A phenylalanine sits among the strands of this site on the target, a bacterial VOC family protein, in the company of other aromatic residues and a pair of arginines.

Target sequence: MQKDERGGTQVVYPFLRYADAPAAIDWLVTAFGFEKHAVHADGAGGIAHAQLTLGTGMVFVSSMRGDARERPPGDLNFDGGISIYVEDVDGHFERAQAAGAEIISVPVDQPYGARDYACRDPEGNLWSFGNYHP

Starting minibinder, 71 residues: MEIIEYENAKEIVVTYKGWEVEIFLDLEFQEIYINLDTPYQGFALIYEIDKDLTVEELFEKYLEVAKEMLN

Predicted complex (target, then binder):
């Protein structure tokens, strides 16, 4: 059976919605190397629920509900994007760039002893990939 | 409570304190997810299905768990 989660608060996963979730999932697999763990179609050409893994990282993906996505301008100081661990930061960056990711920051060594880069996917979500171990 | 049916899953969706709260029962993996979404952020948690509860009891329980997180 499945393992109990520790501490009652469990691991918290990022949850993303996409206007074209099937296309986004395919792009995330190609560009970032995610693997599909679970995929539930919604019966209307979208995604009711999907889980994508990369190493030990996991993100949840679903189609947008109702109207188009709307984010308030200038309210993104709290929304820092999604950070995912990758061992080969430069190789991952080259893969993402070749797939058409919008590069925000090229790979650089950070003062806290890790290397990372940042980009946006085709729907504008912010991603950071690095080798930081907390 | 309106249960939305999928091939190997069921869910409910409720608005609570400005959050879109989605409780998703994954019958393939025998898990239940709390998905919390606002215009600013979204995140999810995974729980194992309680073996002794009906589908309706599972949704009632995990909706309350989600509401407690948001209180």
């Amino acid at each position: 059976m499945q393992k109990d989660e520790r501490g009652g608060t469990q691991v918290v996963y990022p949850f993303l919605r996409y206007a074209d979730a099937p296309a986004a999932i395919d792009w995330l697999v190609t560009a970032f190397g995610f693997e599909k763990h679970a995929v539930h179609a919604d019966g209307a050409g979208g995604i009711a629920h999907a889980q994508l893994t990369l190493g030990t990282g996991m993100v949840f993906v679903s189609s947008m509900r109702g109207d188009a996505r709307e984010r308030p301008p200038g309210d993104l100081n709290f929304d820092g994007g999604i950070s995912i661990y990758v061992e080969d930061v430069d190789g991952h960056f080259e893969r993402a760039q070749a797939a058409g990711a919008e590069i925000i920051s090229v790979p650089v060594d950070q003062p806290y002893g890790a290397r990372d880069y940042a980009c946006r996917d085709p729907e504008g979500n912010l991603w950071s990939f690095g080798n930081y171990h907390p | 409570m309106e249960i939305i049916e999928y091939e190997n899953a069921k869910e409910i969706v409720v608005t609570y304190k400005g959050w879109e709260v989605e409780i998703f029962l994954d019958l393939e993996f025998q898990e239940i997810y709390i998905n919390l979404d606002t215009p600013y952020q979204g995140f999810a948690l995974i729980y194992e299905i309680d073996k002794d509860l009906t589908v309706e009891e599972l949704f009632e329980k995990y909706l309350e768990v989600a509401k407690e997180m948001l209180n």

That phenylalanine is the target's F15, and the binder meets both its ring and its backbone. Every structure and binding effect here, however believable, is computed rather than measured. Mutations are always in the binder, and each design builds on the parent, the best design so far.

## Design 1

Does P39V/I46V/E48D compromise binding? Yes, predicted binding suffers. Position 39 loses its backbone hydrogen bond to the target's R71, while the shorter V46 still meets the target's Y13 and F60, perhaps less snugly. Binder E20 also loses its salt bridge to target R17. Despite new hydrogen bonds elsewhere, the starting design remains the parent.

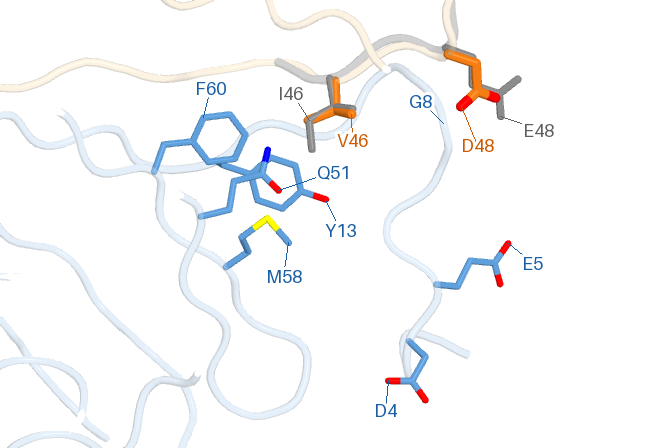
I46V and E48D are shown with target Y13, Q51 and F60, with old side chains gray, new ones orange and target residues blue. Here and below, any dashes link polar atoms that lie close in one sampled model; the text counts only contacts that most of the models share.

## Design 2

Does N35I/T38L/A44G do anything to binding at all? Yes, it is predicted to strengthen it. On strand 4, I35 reaches both F15 and F60 of the target, where asparagine met only F15, and a nonpolar side chain plausibly suits those rings. G44 gives up alanine's contact with F60 but keeps the backbone hydrogen bond to target Y13. Position 38 makes no lasting contact. All three mutations carry forward.

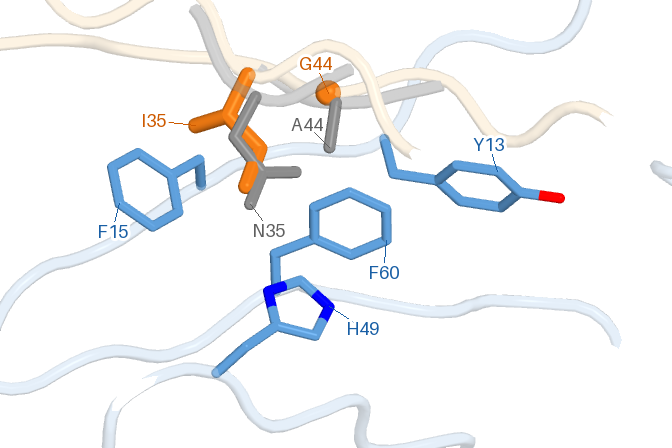
A44G and N35I appear with target Y13, F15, H49 and F60.

## Design 3

E22D/Q30G/L58N: keep or toss? Either would do, since predicted binding is about the same, and the parent stays. The shorter D22 holds its salt bridge to target R65 but loses the one to R17. Positions 30 and 58 lie off the interface.

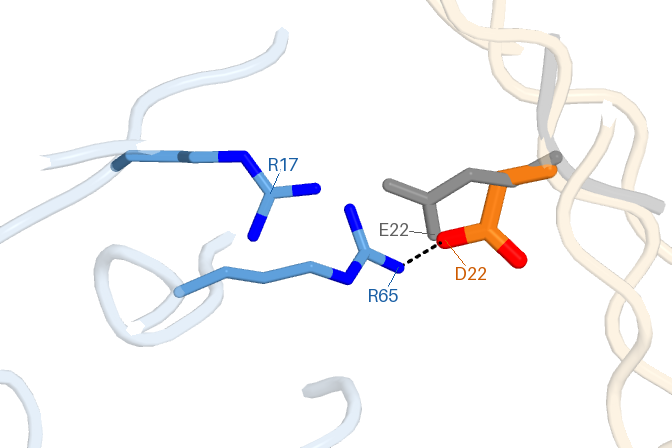
E22D is shown with target R17 and R65.

## Design 4

What's the binding outcome of E22D/F29L/F43I? A predicted improvement, making this the parent. Here D22 bridges both target arginines. L29 only grazes the target's H37 and A38, where phenylalanine rested against them, and I43 preserves the contact with target V12. Binder Q41 newly meets target L16, which may help, but no single mutation can take the credit.

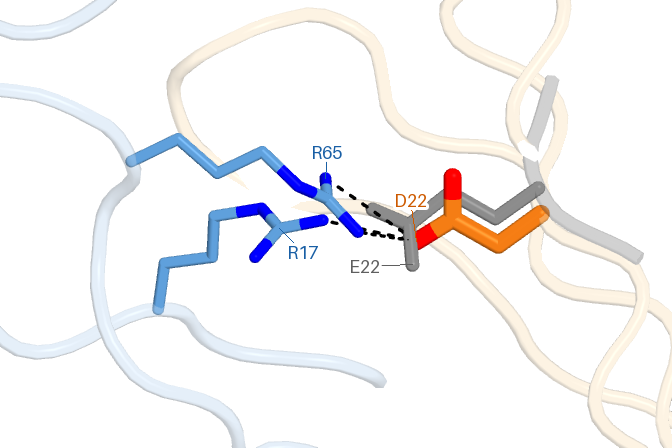
E22D appears beside the target's R17 and R65.

## Design 5

Does N8Y/E31D/L45V weaken or strengthen binding? It weakens it in the prediction, so the parent stands. L45 lay against target Q10 and V12, whereas V45 only brushes V11, V12 and F60. Position 8 still skims target H40, and D31 retains the salt bridge to target K3. These modest changes leave the cause unclear.

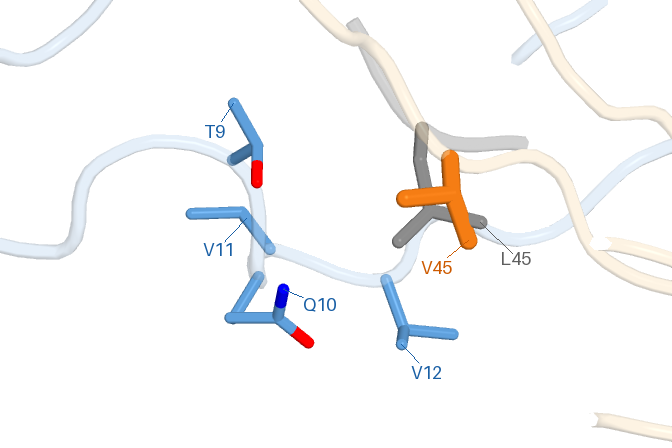
L45V is shown with target T9, Q10, V11 and V12.

## Design 6

Is binding compromised by N8P/I43D/E48S? Yes, severely in the prediction, which finds no reliable placement for the binder. I43 had covered target V12, and a charge is probably unwelcome against that nonpolar side chain. Proline might also strain the loop at position 8. The parent is unchanged.

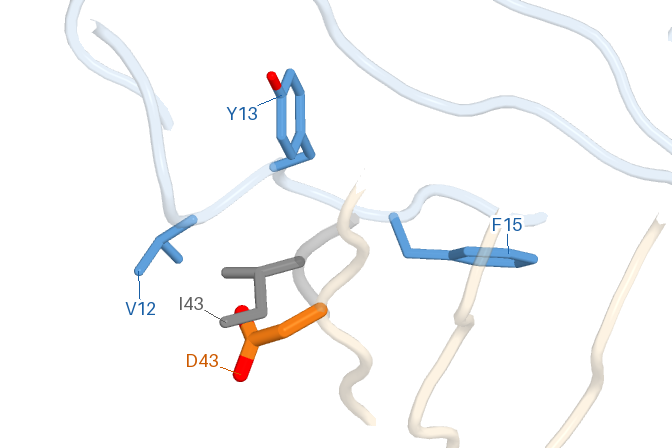
I43D appears with target V12, Y13 and F15.

## Design 7

Does Y6F/D22E/G44I affect binding at all? Yes, expected binding falls sharply, and the docking becomes uncertain. Earlier parents tolerate E22, so suspicion falls elsewhere. Position 6, which lay against target D42 and A48, loses only a hydroxyl. More likely, a branched side chain at 44 obstructs the backbone pairing with target Y13.

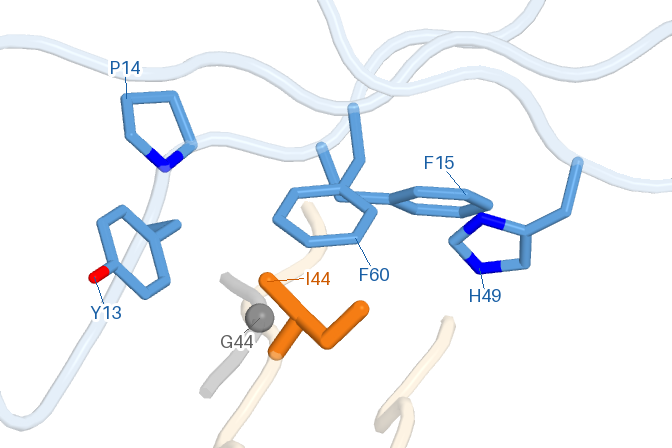
G44I is shown with target Y13, F15 and F60.

## Design 8

Should we keep or toss E20Y/E31W/L38N? Toss it, as modelled binding is far worse. Y20 trades salt bridges with target R17 and R65 for packing against R65 and a hydrogen bond to D67. W31 forfeits the bridge to target K3, and binder E11 loses its own to R65, although binder D37 gains one. Position 38 stays out of contact. The net loss of charge pairing is a plausible cause.

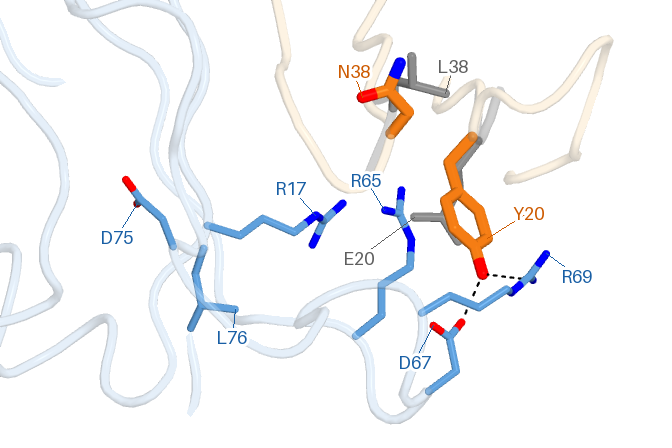
E20Y and L38N appear with target R17, R65 and D67.

## Design 9

What does L29F/I35N/I43L mean for binding? No meaningful shift is predicted, and the parent stays. The binder settles differently, with N35 exchanging contact with target F60 for a hydrogen bond to H49. F29 rests on target A38, and L43 still covers target V12. In this company, isoleucine at 35 appears dispensable.

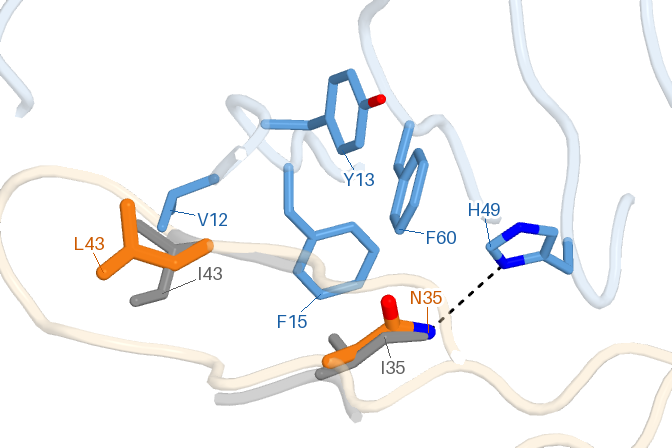
I35N and I43L are shown with target V12, F15, H49 and F60.

## Design 10

Does W19L/L45V/L58N weaken or strengthen binding? It strengthens predicted binding and becomes the parent. Neither 19 nor 58 holds the target, and V45 swaps leucine's packing on target Q10 and V12 for glancing contacts. Binder Q41 gains a hydrogen bond to the backbone of target F15, while contacts with target K3 and L16 disappear. These changes do not readily explain the gain, especially as L45V also occurs in the weaker design 5.

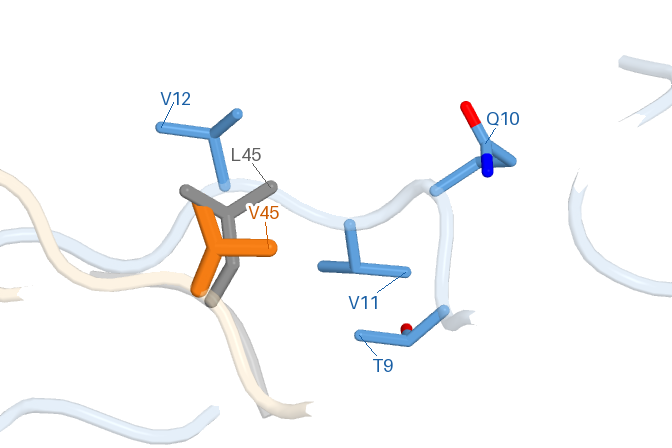
L45V appears beside the target stretch from T9 to V12.

## Design 11

Does A9L/I46T/Y47W compromise binding? Yes, computed binding declines. T46 still meets target Y13 and F60, but its hydroxyl may suit those rings poorly. L9 stays on target H40 while binder F24 and D26 stop packing there, possibly through crowding. Position 47 moves from target G8 to K3 and Q10, and binder Y33 loses its hydrogen bond to target Q51. None of this carries forward.

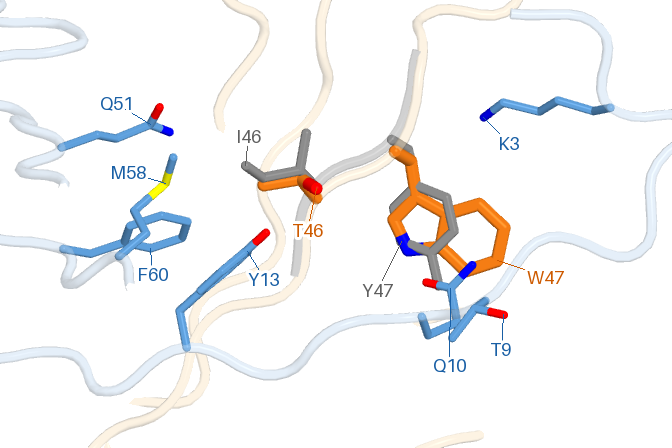
I46T and Y47W are shown with target K3, Q10, Y13 and F60.

## Design 12

Does L29I/G44L/I46F make any difference? Yes, predicted binding is much weaker, with no trustworthy arrangement of the complex. Position 29 had little contact to lose. G44 and I46, however, both met target Y13, and enlarging them together may hold the binder's strand 5 away from it.

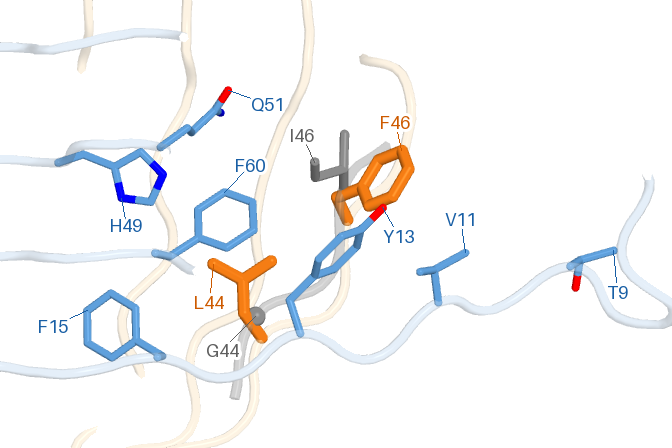
G44L and I46F appear with target Y13, F15 and F60.

## Design 13

N8M/I35F/P39Q: keep or toss? Toss, because expected binding worsens greatly. F35 adds target H49 to its contacts with F15 and F60, yet binder Q41 loses its hydrogen bond to F15 as the loop forms other contacts. M8 still skims target H40, and position 39 stays unengaged. The ring may be too bulky, though the contacts alone do not explain so large a drop.

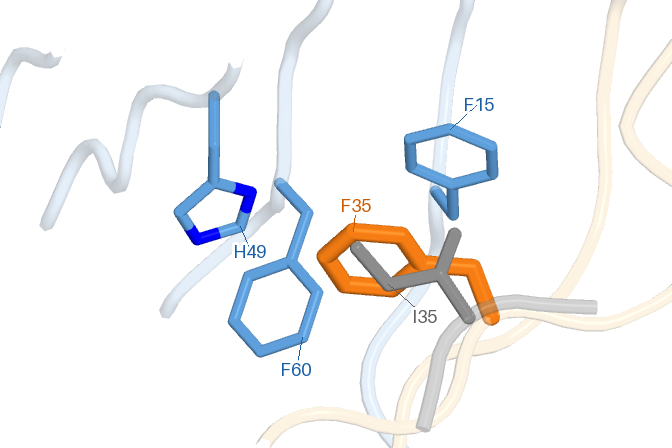
I35F is shown with target F15, H49 and F60.

## Design 14

What's the outcome of V21I/I43L/G44A? A large reduction in predicted binding. A44 keeps the backbone bond to target Y13 and adds contact with F60, L43 stays on target V12, and position 21 remains off the interface. Since L43 is tolerated in design 9, the added bulk at 44 or 21 is more suspect, but no lost contact accounts for the result.

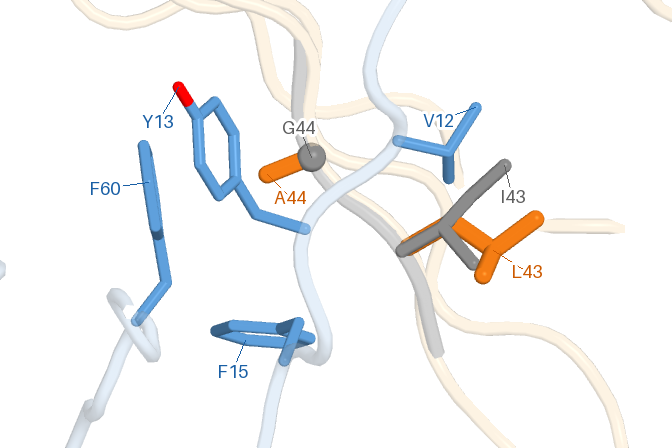
G44A and I43L appear with target V12, Y13, F15 and F60.

## Design 15

Is binding weaker or stronger with N8S/L36F/I46N? Weaker, by prediction. N46 keeps contact with target Y13 but loses F60, suggesting that an amide is a poor substitute for isoleucine here. F36 loses a faint touch on target F15, and binder Q41 its hydrogen bond there. S8 still grazes target H40.

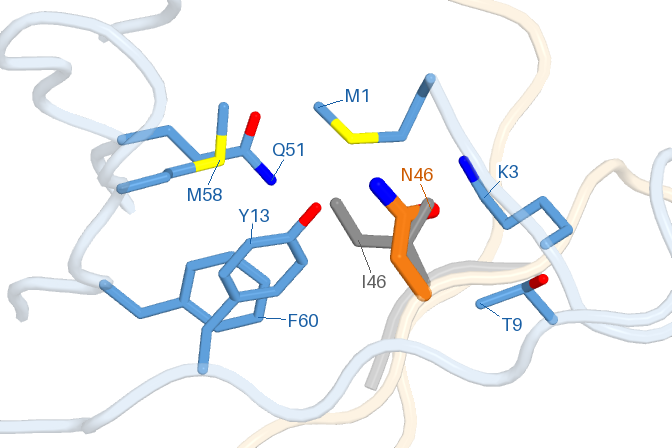
I46N is shown with target Y13, M58 and F60.

## Design 16

Does E28R/G42M/I46M compromise binding? Yes, the predicted loss is large, and the binder has no dependable position. G42 had paired with the backbone of target F15, a geometry that may leave no room for methionine. M46 could also fit target Y13 and F60 less well, and R28 reverses a charge near target H40.

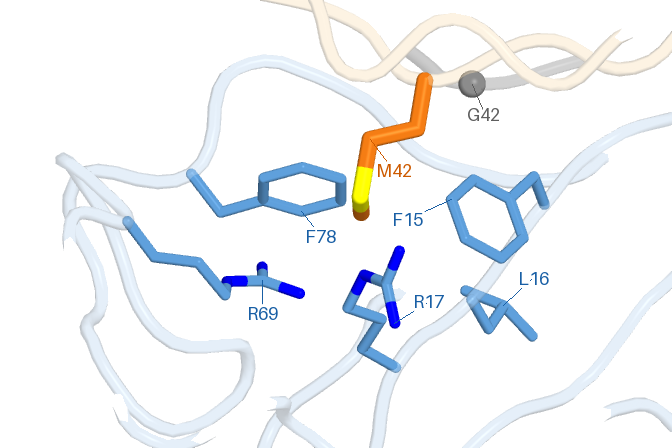
G42M appears with target F15, L16 and R17.

## What the target wants

The best overall is design 10, predicted to bind far better than the start and modelled with a confident interface. It carries W19L/E22D/F29L/N35I/T38L/F43I/A44G/L45V/L58N.

Final sequence: MEIIEYENAKEIVVTYKGLEVDIFLDLELQEIYIILDLPYQGIGVIYEIDKDLTVEENFEKYLEVAKEMLN

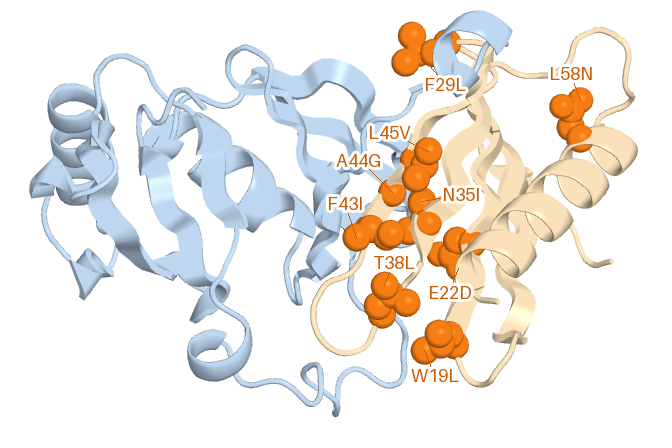
The final complex shows the target in pale blue and the binder in pale orange, with side chains that differ from the start as orange spheres.

Because mutations come in groups, each positional preference is an inference. The predictions favor close backbone pairing, with binder G42 against target F15 and binder G44 against target Y13. Around these glycines they favor medium-sized nonpolar side chains: I46 on target Y13 and F60, isoleucine or leucine at 43 on target V12, and I35 on target F15 and F60, though asparagine can serve there.

They also favor acids at binder positions 11, 20, 22 and 37, facing target R17 and R65. Binder Y6, A9, F24, D26 and Y33 complete the interface around target H40, A48, H49 and Q51, through largely aromatic packing and hydrogen bonds from D26 and Y33.

The predictions argue against enlarging either glycine, replacing I46, putting a charge at 43 or a ring at 35, and giving up the acid at 20.